# Substitutions in an antibody Fv modelled against flagellar protein FlbD

Target, flagellar protein FlbD from Actinomycetes: MILVTRLNGPAFALNPDLVERADCTPDTVITLVDGTKYVIAESVPEFIELVRTYRASLISAAQRMEPTPEPVFDDDPDSDSADVTNVVPLHRKER

Starting Fv, each chain numbered sequentially: VH: QVQLQQSGPRLVRPSQTLSLTCAISGDSISSIYSRWSWIRQSPSRGLEWLGRTFVGFIVINYYAVSVKSRITVNPDTSRNQFTLQLNSVTPEDTALYYCARSDRTSSSAGALDYWGQGTLVTVSS VL: QSALTQPASVSGSPGQSITISCTGTSSDVGGLRGLSWYQQHPDKAPKVLLYDVSKRPSGVSSRFSGSKSGNTASLTISGLQAEDQADYHCSSLASSSSLVFGGGTKLTVL

In silico complex, binder last:
């Protein structure tokens, strides 16, 4: 999500993955893939830079995360086994 | 609190370059939601926006048409400051110069919420 | 000439309400996009009073209010006080990349 500003309106969070195009006419008009349009205060170059900064920050954050260990299933129900969440093992040491 | 502190010479000769510095405290020049502007004020023209800088992965600058051929705004991320350079000055560039911030995280697009103290620059022989 | 037109001066007595207008005279500023108002006392930097037509920053008195109709914005000061004597400037985005100021209005409190 990136923060963009409506002309004479509140800032709002925009999902940049839903943006089809940005036009300057002379205001910046964002067109979403569903045809919805927003007029924003940011220039087209500034908008591109906001999207770039957002995507770069996600990559940087992901590179600093340790890989989640592969889940290990254990037949012993009384073990101190790791629990399983979406991406973590069922028992033992959690990451 | 955000504070903008201006510095630079107050007297400049015609045809030379006017150069001013704005040091920022309480915010970062690299904030993706902040824009950093130069404005001047004279009795004949009132308040006149000169240009702004935005610091992302690349620097994006915009300048007023009236000065576009003569102006440069340079951010310095290591010193948390930005400079105004106005080339080939004439006595008509005599004005009170301000730096200012706009913050786009709320709904204050274009609003200048923090201003420097002002620097009166005189262009004369 | 500025593309935003303000009256050169206005005056009022303490306790009265006064209104200062700001009119966009070109298609570039007639929408009054990002319309803001600034108060400037002598020898001081401008201070933002209103942004986005009518919104007040923290610390600005509710005596200051703003509105827009067509290509004209209005700043209204109710309950006029001696310290309201100052210059008042409007500003608008001329495009997503530039900012324009009005010529300014000197308010005199009688």
């Amino acid at each position: 999500m990136i923060l963009v500003t409506r002309l004479n309106g509140p800032a709002f969070a925009l999902n940049p993955d839903l943006v089809e195009r940005a036009d300057c006419t002379p205001d910046t008009v964002i067109t979403l893939v569903d045809g919805t349009k927003y007029v924003i205060a940011e220039s087209v170059p500034e908008f591109i830079e906001l999207v770039r900064t957002y995507r770069a920050s996600l990559i940087s954050a992901a590179q600093r995360m340790e890989p989640t260990p592969e889940p290990v299933f254990d037949d012993d129900p009384d073990s101190d086994s790791a629990d399983v969440t979406n991406v973590v093992p069922l028992h033992r040491k959690e990451r | 609190q955000v504070q903008l502190q201006q510095s630079g010479p107050r007297l400049v000769r015609p045809s030379q370059t006017l150069s001013l510095t704005c040091a920022i405290s309480g915010d970062s020049i690299s904030s993706i939601y902040s824009r950093w502007s130069w404005i001047r004020q004279s009795p004949s023209r009132g308040l006149e926006w000169l240009g702004r800088t935005f610091v992302g992965f690349i620097v994006i600058n915009y300048y007023a048409v009236s000065v576009k051929s003569r102006i440069t705004v340079n951010p310095d991320t290591s010193r948390n400051q930005f400079t105004l350079q106005l080339n080939s000055v004439t006595p008509e560039d005599t004005a009170l110069y301000y730096c200012a911030r706009s913050d786009r995280t709320s709904s204050s697009a274009g609003a200048l919420d923090y201003w420097g103290q002002g620097t009166l620059v005189t262009v004369s022989s | 000439q500025s593309a935003l037109t303000q009256p050169a001066s206005v005056s009022g007595s303490p306790g009265q309400s006064i209104t200062i207008s700001c009119t966009g005279t070109s298609s570039d500023v007639g929408g009054l996009r990002g319309l803001s108002w600034y108060q400037q006392h002598p020898d001081k930097a401008p201070k933002v009073l209103l942004y986005d037509v009518s919104k007040r920053p923290s610390g600005v008195s509710s005596r200051f209010s703003g509105s827009k109709s067509g290509n004209t914005a209005s700043l209204t000061i109710s309950g006029l006080q001696a310290e309201d004597q100052a210059d008042y400037h409007c500003s608008s985005l001329a495009s997503s990349s530039s900012l324009v100021f009005g010529g300014g209005t000197k308010l005199t409190v009688l």

All structures and effects on binding described here came from computational prediction, and none was measured in a laboratory.

## 1. Heavy T105A and S107P

Introducing heavy T105A and S107P into CDR-H3 left predicted affinity about the same. A105 gave up the threonine's contact with target L3, while P107 grazed target T5, G9 and A11, where the serine had made no steady contact. The two changes may have been minor or may have offset each other. The starting Fv remained the parent sequence.

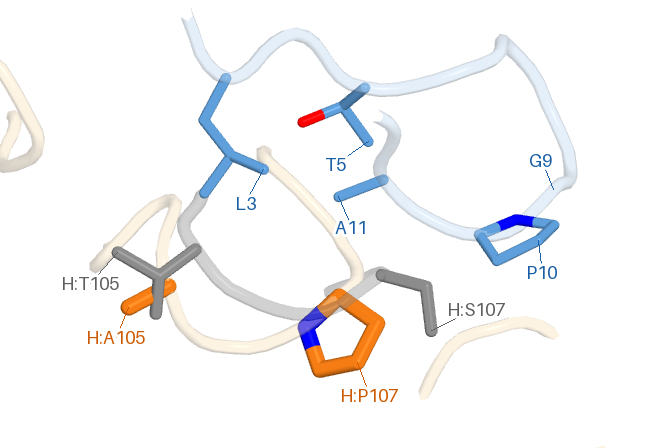
Heavy T105A and S107P near target L3, T5, G9, P10 and A11, with old side chains gray, new ones orange and target residues blue. These views use one predicted model apiece and draw its polar contacts as dashes; the text follows the consensus of the predictions, so the two can differ.

## 2. Heavy S34R

Predicted binding strength for the heavy S34R variant was higher than for the parent sequence. Neither residue at this CDR-H1 position made steady contact with the target. Elsewhere, light G34 gained a backbone-to-backbone hydrogen bond with target L7, and light D52 settled against target G9. The benefit appeared indirect, with no local contact to explain it. S34R was carried forward.

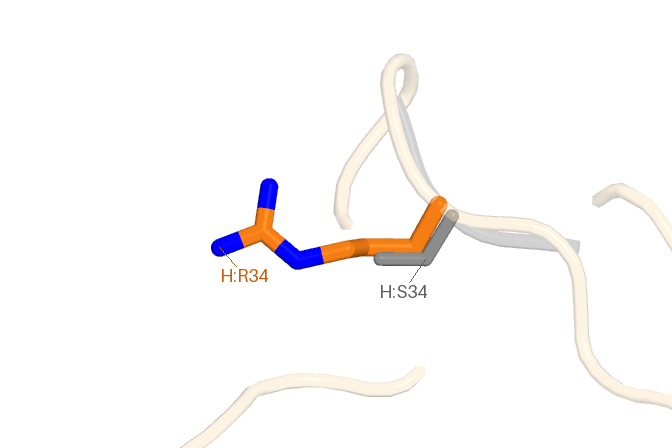
Heavy S34R, with no target residue close enough to be drawn.

## 3. Heavy R35N and F54K

With heavy R35N and F54K, the computed interface was far worse than that of the parent sequence. Heavy R35 had formed a salt bridge with target E46, and heavy F54 had rested against target E46 and E49 on a helix. The variant could not be placed reliably, so its contacts were unknown. Removing either the arginine or the nonpolar ring could have been responsible, and both substitutions were discarded.

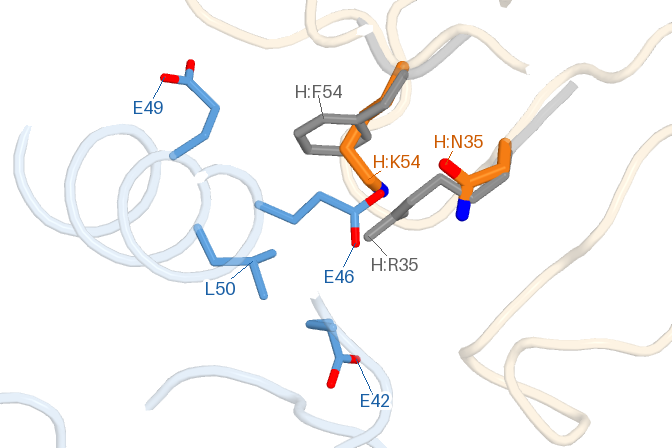
Heavy R35N and F54K near target E42, E46, E49 and L50.

## 4. Heavy Y33F and R104L, light S96L

On this prediction, heavy Y33F and R104L with light S96L made binding much weaker. In the parent sequence, heavy Y33 hydrogen-bonded to the backbone of target L3, heavy R104 formed a salt bridge with target E42, and light S96 lay against target S43. Each substitution removed a polar group, a plausible cost, but no dependable binding geometry emerged to show which mattered. None was kept.

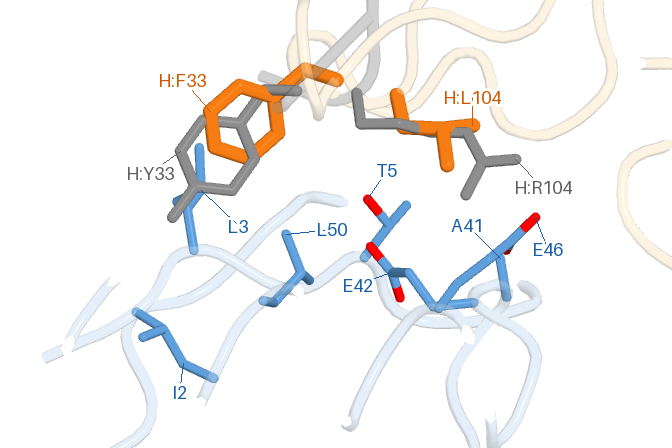
Heavy Y33F and R104L near target L3, T5, E42 and L50.

## 5. Heavy I32V, light R33K

Once heavy I32V and light R33K were in the sequence, expected affinity was higher. Heavy V32, one carbon smaller than isoleucine, still met target L50 and T53. Light K33 retained the contact with target L7 and the salt bridge to target D27, though it no longer packed against that aspartate. Such similar contacts did not explain the gain. Both substitutions entered the parent sequence.

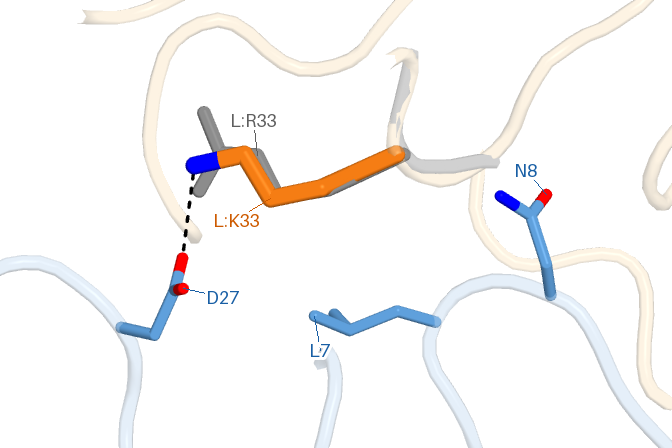
Light R33K near target L7, N8 and D27.

## 6. Heavy A109R

Introducing heavy A109R into CDR-H3 sharply lowered predicted affinity. The alanine had sat at the edge of contact with target T5, R6, L7 and A41, whereas the arginine lay against target P10. Backbone hydrogen bonds were lost from light L32 to target N8, light G34 to target L7, and heavy I58 to target E49. The much longer side chain probably disturbed the fit, and it was not retained.

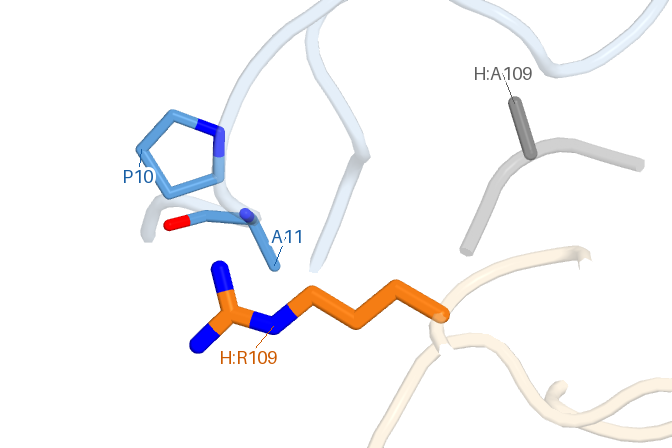
Heavy A109R near target P10 and A11, with the old binder laid onto the new pose.

## 7. Heavy S102I and G110N

Modelled binding for the variant with heavy S102I and G110N was stronger than for the parent sequence. Neither CDR-H3 position had steadily touched the target, and I102 still did not. N110, however, hydrogen-bonded to the backbone of target R6 and L7. An amide side chain suits exposed loop backbone, which offered a plausible explanation, although the round did not separate the substitutions. Both were carried forward.

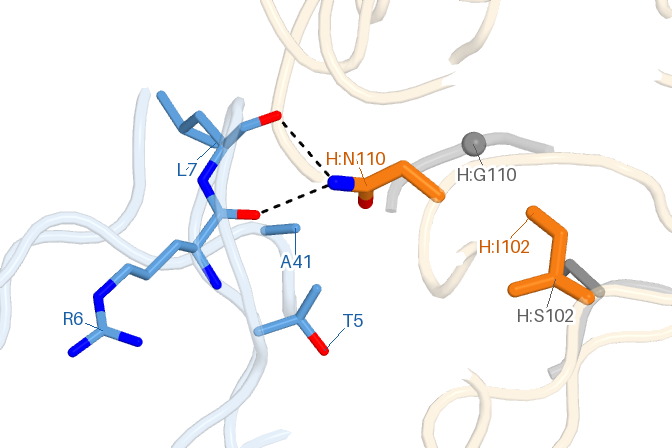
Heavy S102I and G110N with target T5, R6, L7 and A41.

## 8. Heavy F54Y and F57L

Heavy F54Y and F57L gave a predicted interface far poorer than that of the parent sequence. In CDR-H2, Y54 kept the contact with target E49 but lost that with E46. Heavy L57 preserved the backbone hydrogen bond to target E49 and the contact with target R52, but no longer reached T53 or A56. Coverage of the helix shrank at both positions, leaving the cause unresolved. The pair was dropped.

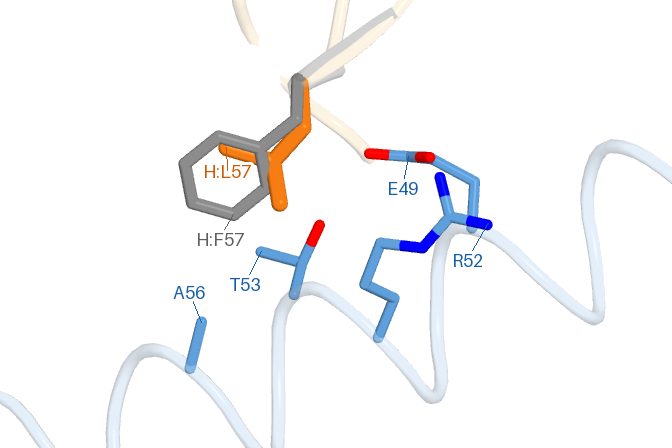
Heavy F57L near target E49, R52, T53 and A56.

## 9. Heavy R104L and A109G

Heavy R104L and A109G were predicted to make binding much weaker. L104 touched target E42 but could not replace the arginine's salt bridge, and G109 lost the alanine's faint contact with target T5. Heavy N110 also lost both hydrogen bonds to the target backbone. New bonds from light S96 to the backbone of target T28 and I40 evidently did not compensate. Lost charge pairing or a looser CDR-H3 may have contributed, and the parent sequence stood.

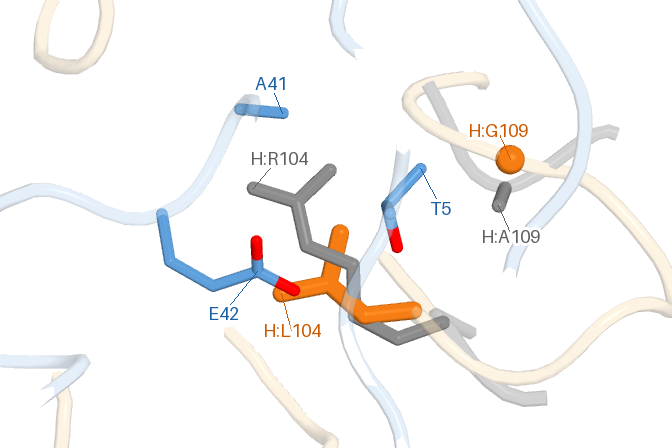
Heavy R104L and A109G near target T5, A41 and E42.

## 10. Heavy R35G, F54H and T105W

With heavy R35G, F54H and T105W in place, computed affinity was far lower. G35 lost the salt bridge to target E46, H54 touched target E46 but no longer E49, and W105 met target L3 as the threonine had. The salt bridge from heavy R104 to target E42 also disappeared. Weaker pairing with these glutamates was a likely factor, though no single substitution could be blamed. All three were discarded.

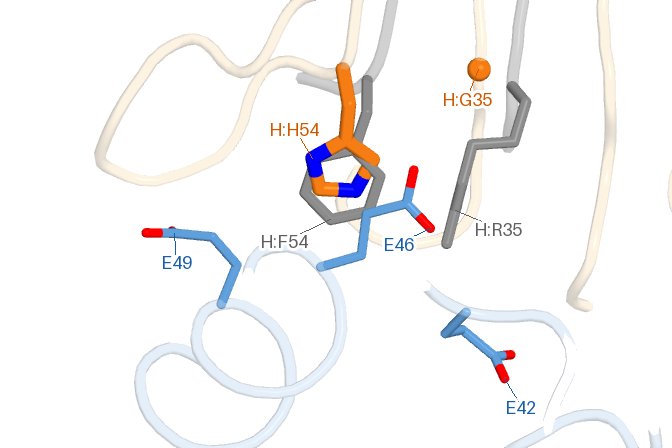
Heavy R35G and F54H near target E42, E46 and E49.

## 11. Heavy A109R alongside I102 and N110

Introducing heavy A109R into the updated parent sequence lowered predicted affinity, though less severely than in round 6. The arginine lay against target T5 and A11, where the alanine had only brushed T5. Meanwhile, heavy R104 lost its salt bridge to target E42, and heavy I58 its backbone hydrogen bond to target E49. Added bulk again seemed to gain local contact at the expense of polar interactions elsewhere. Alanine was retained.

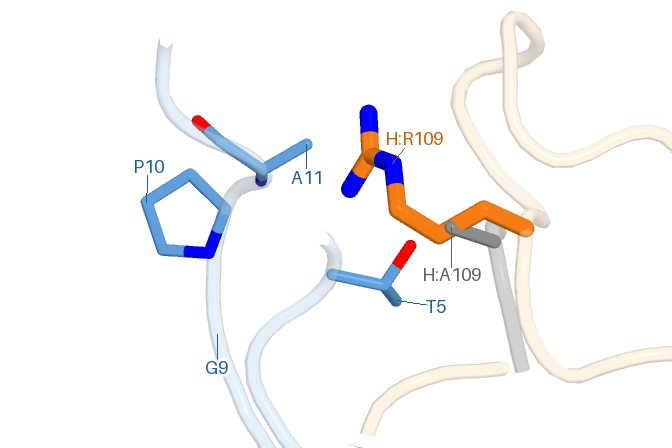
Heavy A109R near target T5, G9, P10 and A11.

## 12. Heavy R35K and R104G

Expected binding strength for the heavy R35K and R104G variant was far below that of the parent sequence. K35 preserved the salt bridge to target E46, but G104 lost the one to target E42 and only skimmed T5 and A11. Light L32 and L35 also lost their backbone hydrogen bonds to target N8. The contacts pointed toward the removal of heavy R104, without excluding a cost from the lysine. Neither substitution was kept.

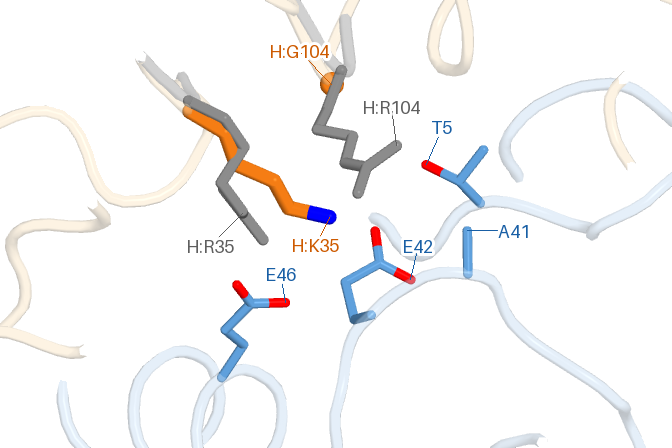
Heavy R35K and R104G near target T5, A41, E42 and E46.

## 13. Heavy F54Y and F57K, light L32Q

For heavy F54Y and F57K with light L32Q, the modelled interface was far worse than for the parent sequence. The two phenylalanines had covered the target helix at E46, E49, R52, T53 and A56, and light L32 had bonded to target N8 through its backbone. The variant's placement was too uncertain to assign contacts. Sharing F54Y with round 8 made that substitution a suspect, but it was not tested alone. The parent sequence was unchanged.

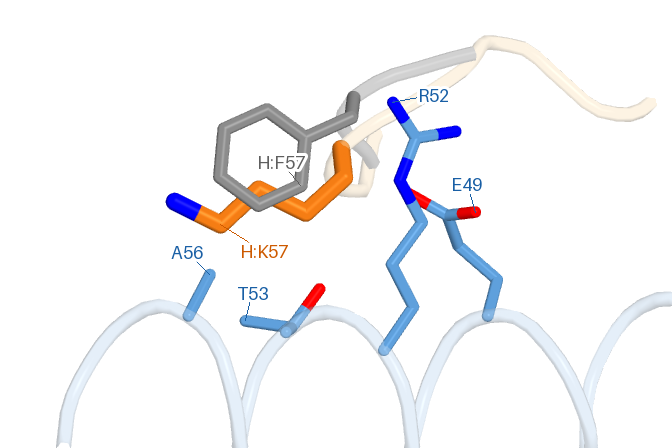
Heavy F57K near target E49, R52, T53 and A56, with the variant laid onto the earlier design's pose.

## 14. Heavy F54M and L112F, light P57A

On this prediction, heavy F54M and L112F with light P57A made binding stronger. Heavy M54 kept contact with both target E46 and E49, which neither tyrosine nor histidine had been seen to do. A flexible, nonpolar methionine may fit well along the carbon portions of these glutamates. Heavy position 112 and light position 57 had no steady target contact before or after, but could have acted indirectly. All three substitutions were carried forward.

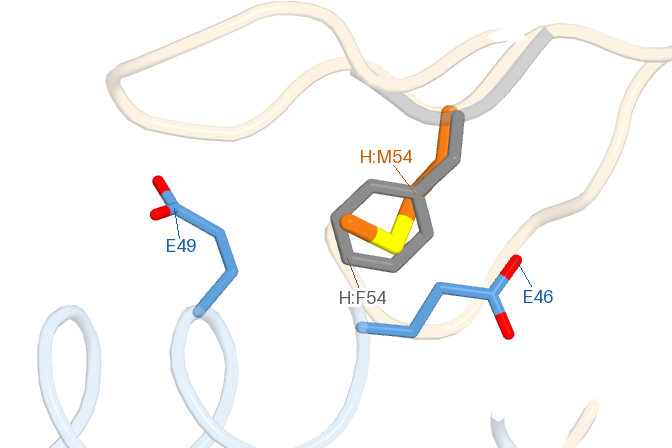
Heavy F54M near target E46 and E49.

## 15. Heavy F57V

Once heavy F57V was in the sequence, predicted affinity was essentially unchanged. The valine kept the backbone hydrogen bond to target E49 and the contact with target R52, while giving up T53 and A56. Those outer contacts therefore seemed dispensable. Because F57L had lost the same ones, this cast further suspicion on F54Y in round 8, albeit in a different background. The parent sequence kept F57.

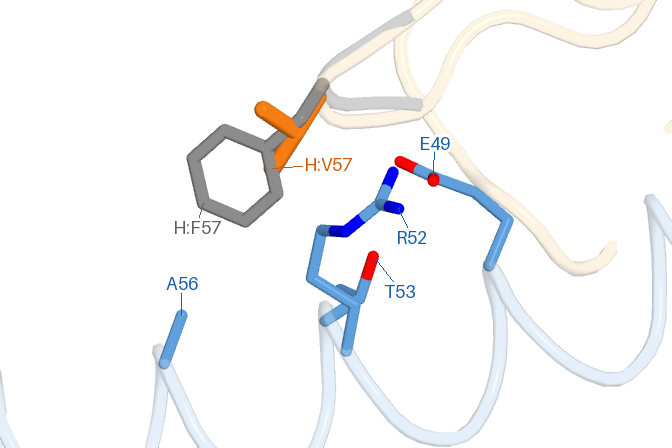
Heavy F57V near target E49, R52, T53 and A56.

## 16. Heavy R104Y, light K55E

Introducing heavy R104Y and light K55E lowered modelled affinity. Heavy Y104 rested on target T5 instead of pairing with target E42, and light E55 lost the lysine's marginal contact with target P10. Hydrogen bonds from heavy N110 to target R6 and L7, and from light L32 to target N8, also disappeared. Both substitutions made the binder less positive, which may have been unfavorable at this acidic site. Neither was adopted.

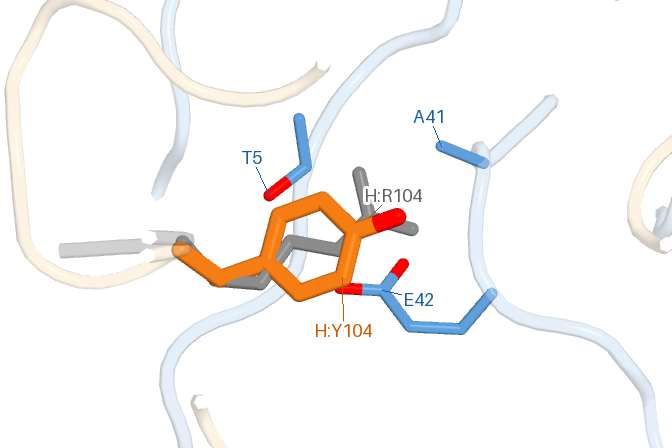
Heavy R104Y near target T5, A41 and E42.

## 17. Heavy I60M and R104Y

Computed binding for the heavy I60M and R104Y variant was far weaker than for the parent sequence. M60 kept the isoleucine's contacts with target P45 and E46 and added E49. Y104 again traded the salt bridge with target E42 for contact with T5, and heavy N110 lost its bond to target L7. Extra packing apparently did not offset these losses, and the methionine may have carried its own cost. Both were discarded.

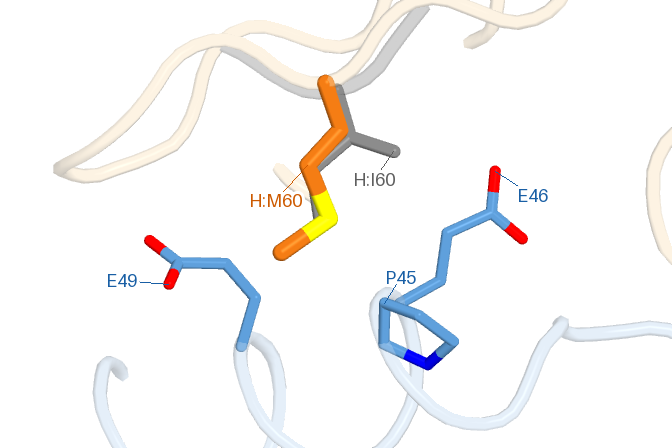
Heavy I60M near target P45, E46 and E49.

## Final design

The best design arose in round 14 and was predicted to bind far better than the starting Fv. It carried heavy I32V, S34R, F54M, S102I, G110N and L112F, with light R33K and P57A.

Final sequence: VH: QVQLQQSGPRLVRPSQTLSLTCAISGDSISSVYRRWSWIRQSPSRGLEWLGRTMVGFIVINYYAVSVKSRITVNPDTSRNQFTLQLNSVTPEDTALYYCARIDRTSSSANAFDYWGQGTLVTVSS VL: QSALTQPASVSGSPGQSITISCTGTSSDVGGLKGLSWYQQHPDKAPKVLLYDVSKRASGVSSRFSGSKSGNTASLTISGLQAEDQADYHCSSLASSSSLVFGGGTKLTVL

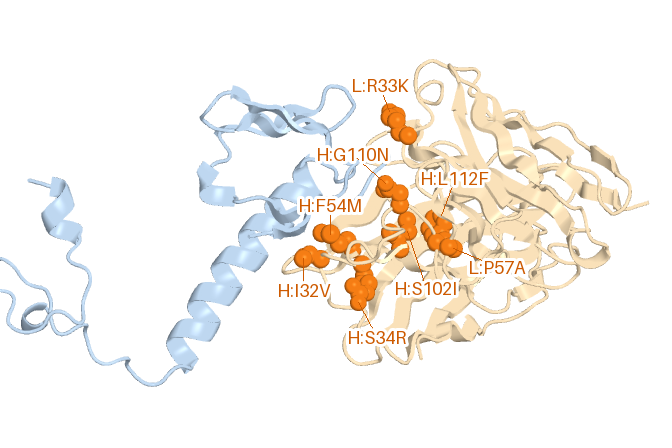
The whole final complex, with the target pale blue, the binder pale orange and side chains that differ from the start as orange spheres.

## What the predictions favored

The predictions favored positive side chains opposite the target's acids: heavy R35 and R52 at target E46, heavy R104 at target E42, and light K33 at target D27. Along the target helix they favored nonpolar residues at heavy 32, 54, 57 and 60, with valine serving about as well as phenylalanine at 57. The target loop from R6 to G9 was held largely by hydrogen bonds from heavy N110, light D52 and the backbone of light 32, 34 and 35. Heavy Y33 and Y62 added hydrogen bonds to target L3 and S43, respectively.

The clearest single change to avoid was arginine in place of the small heavy A109. Every variant that replaced heavy R35 or R104, or put tyrosine, histidine or lysine at heavy 54, was also predicted to bind worse, although each carried other substitutions. Positions outside direct contact remained worth varying, as heavy S34R showed, but new packing did not pay when salt bridges and backbone hydrogen bonds were lost with it.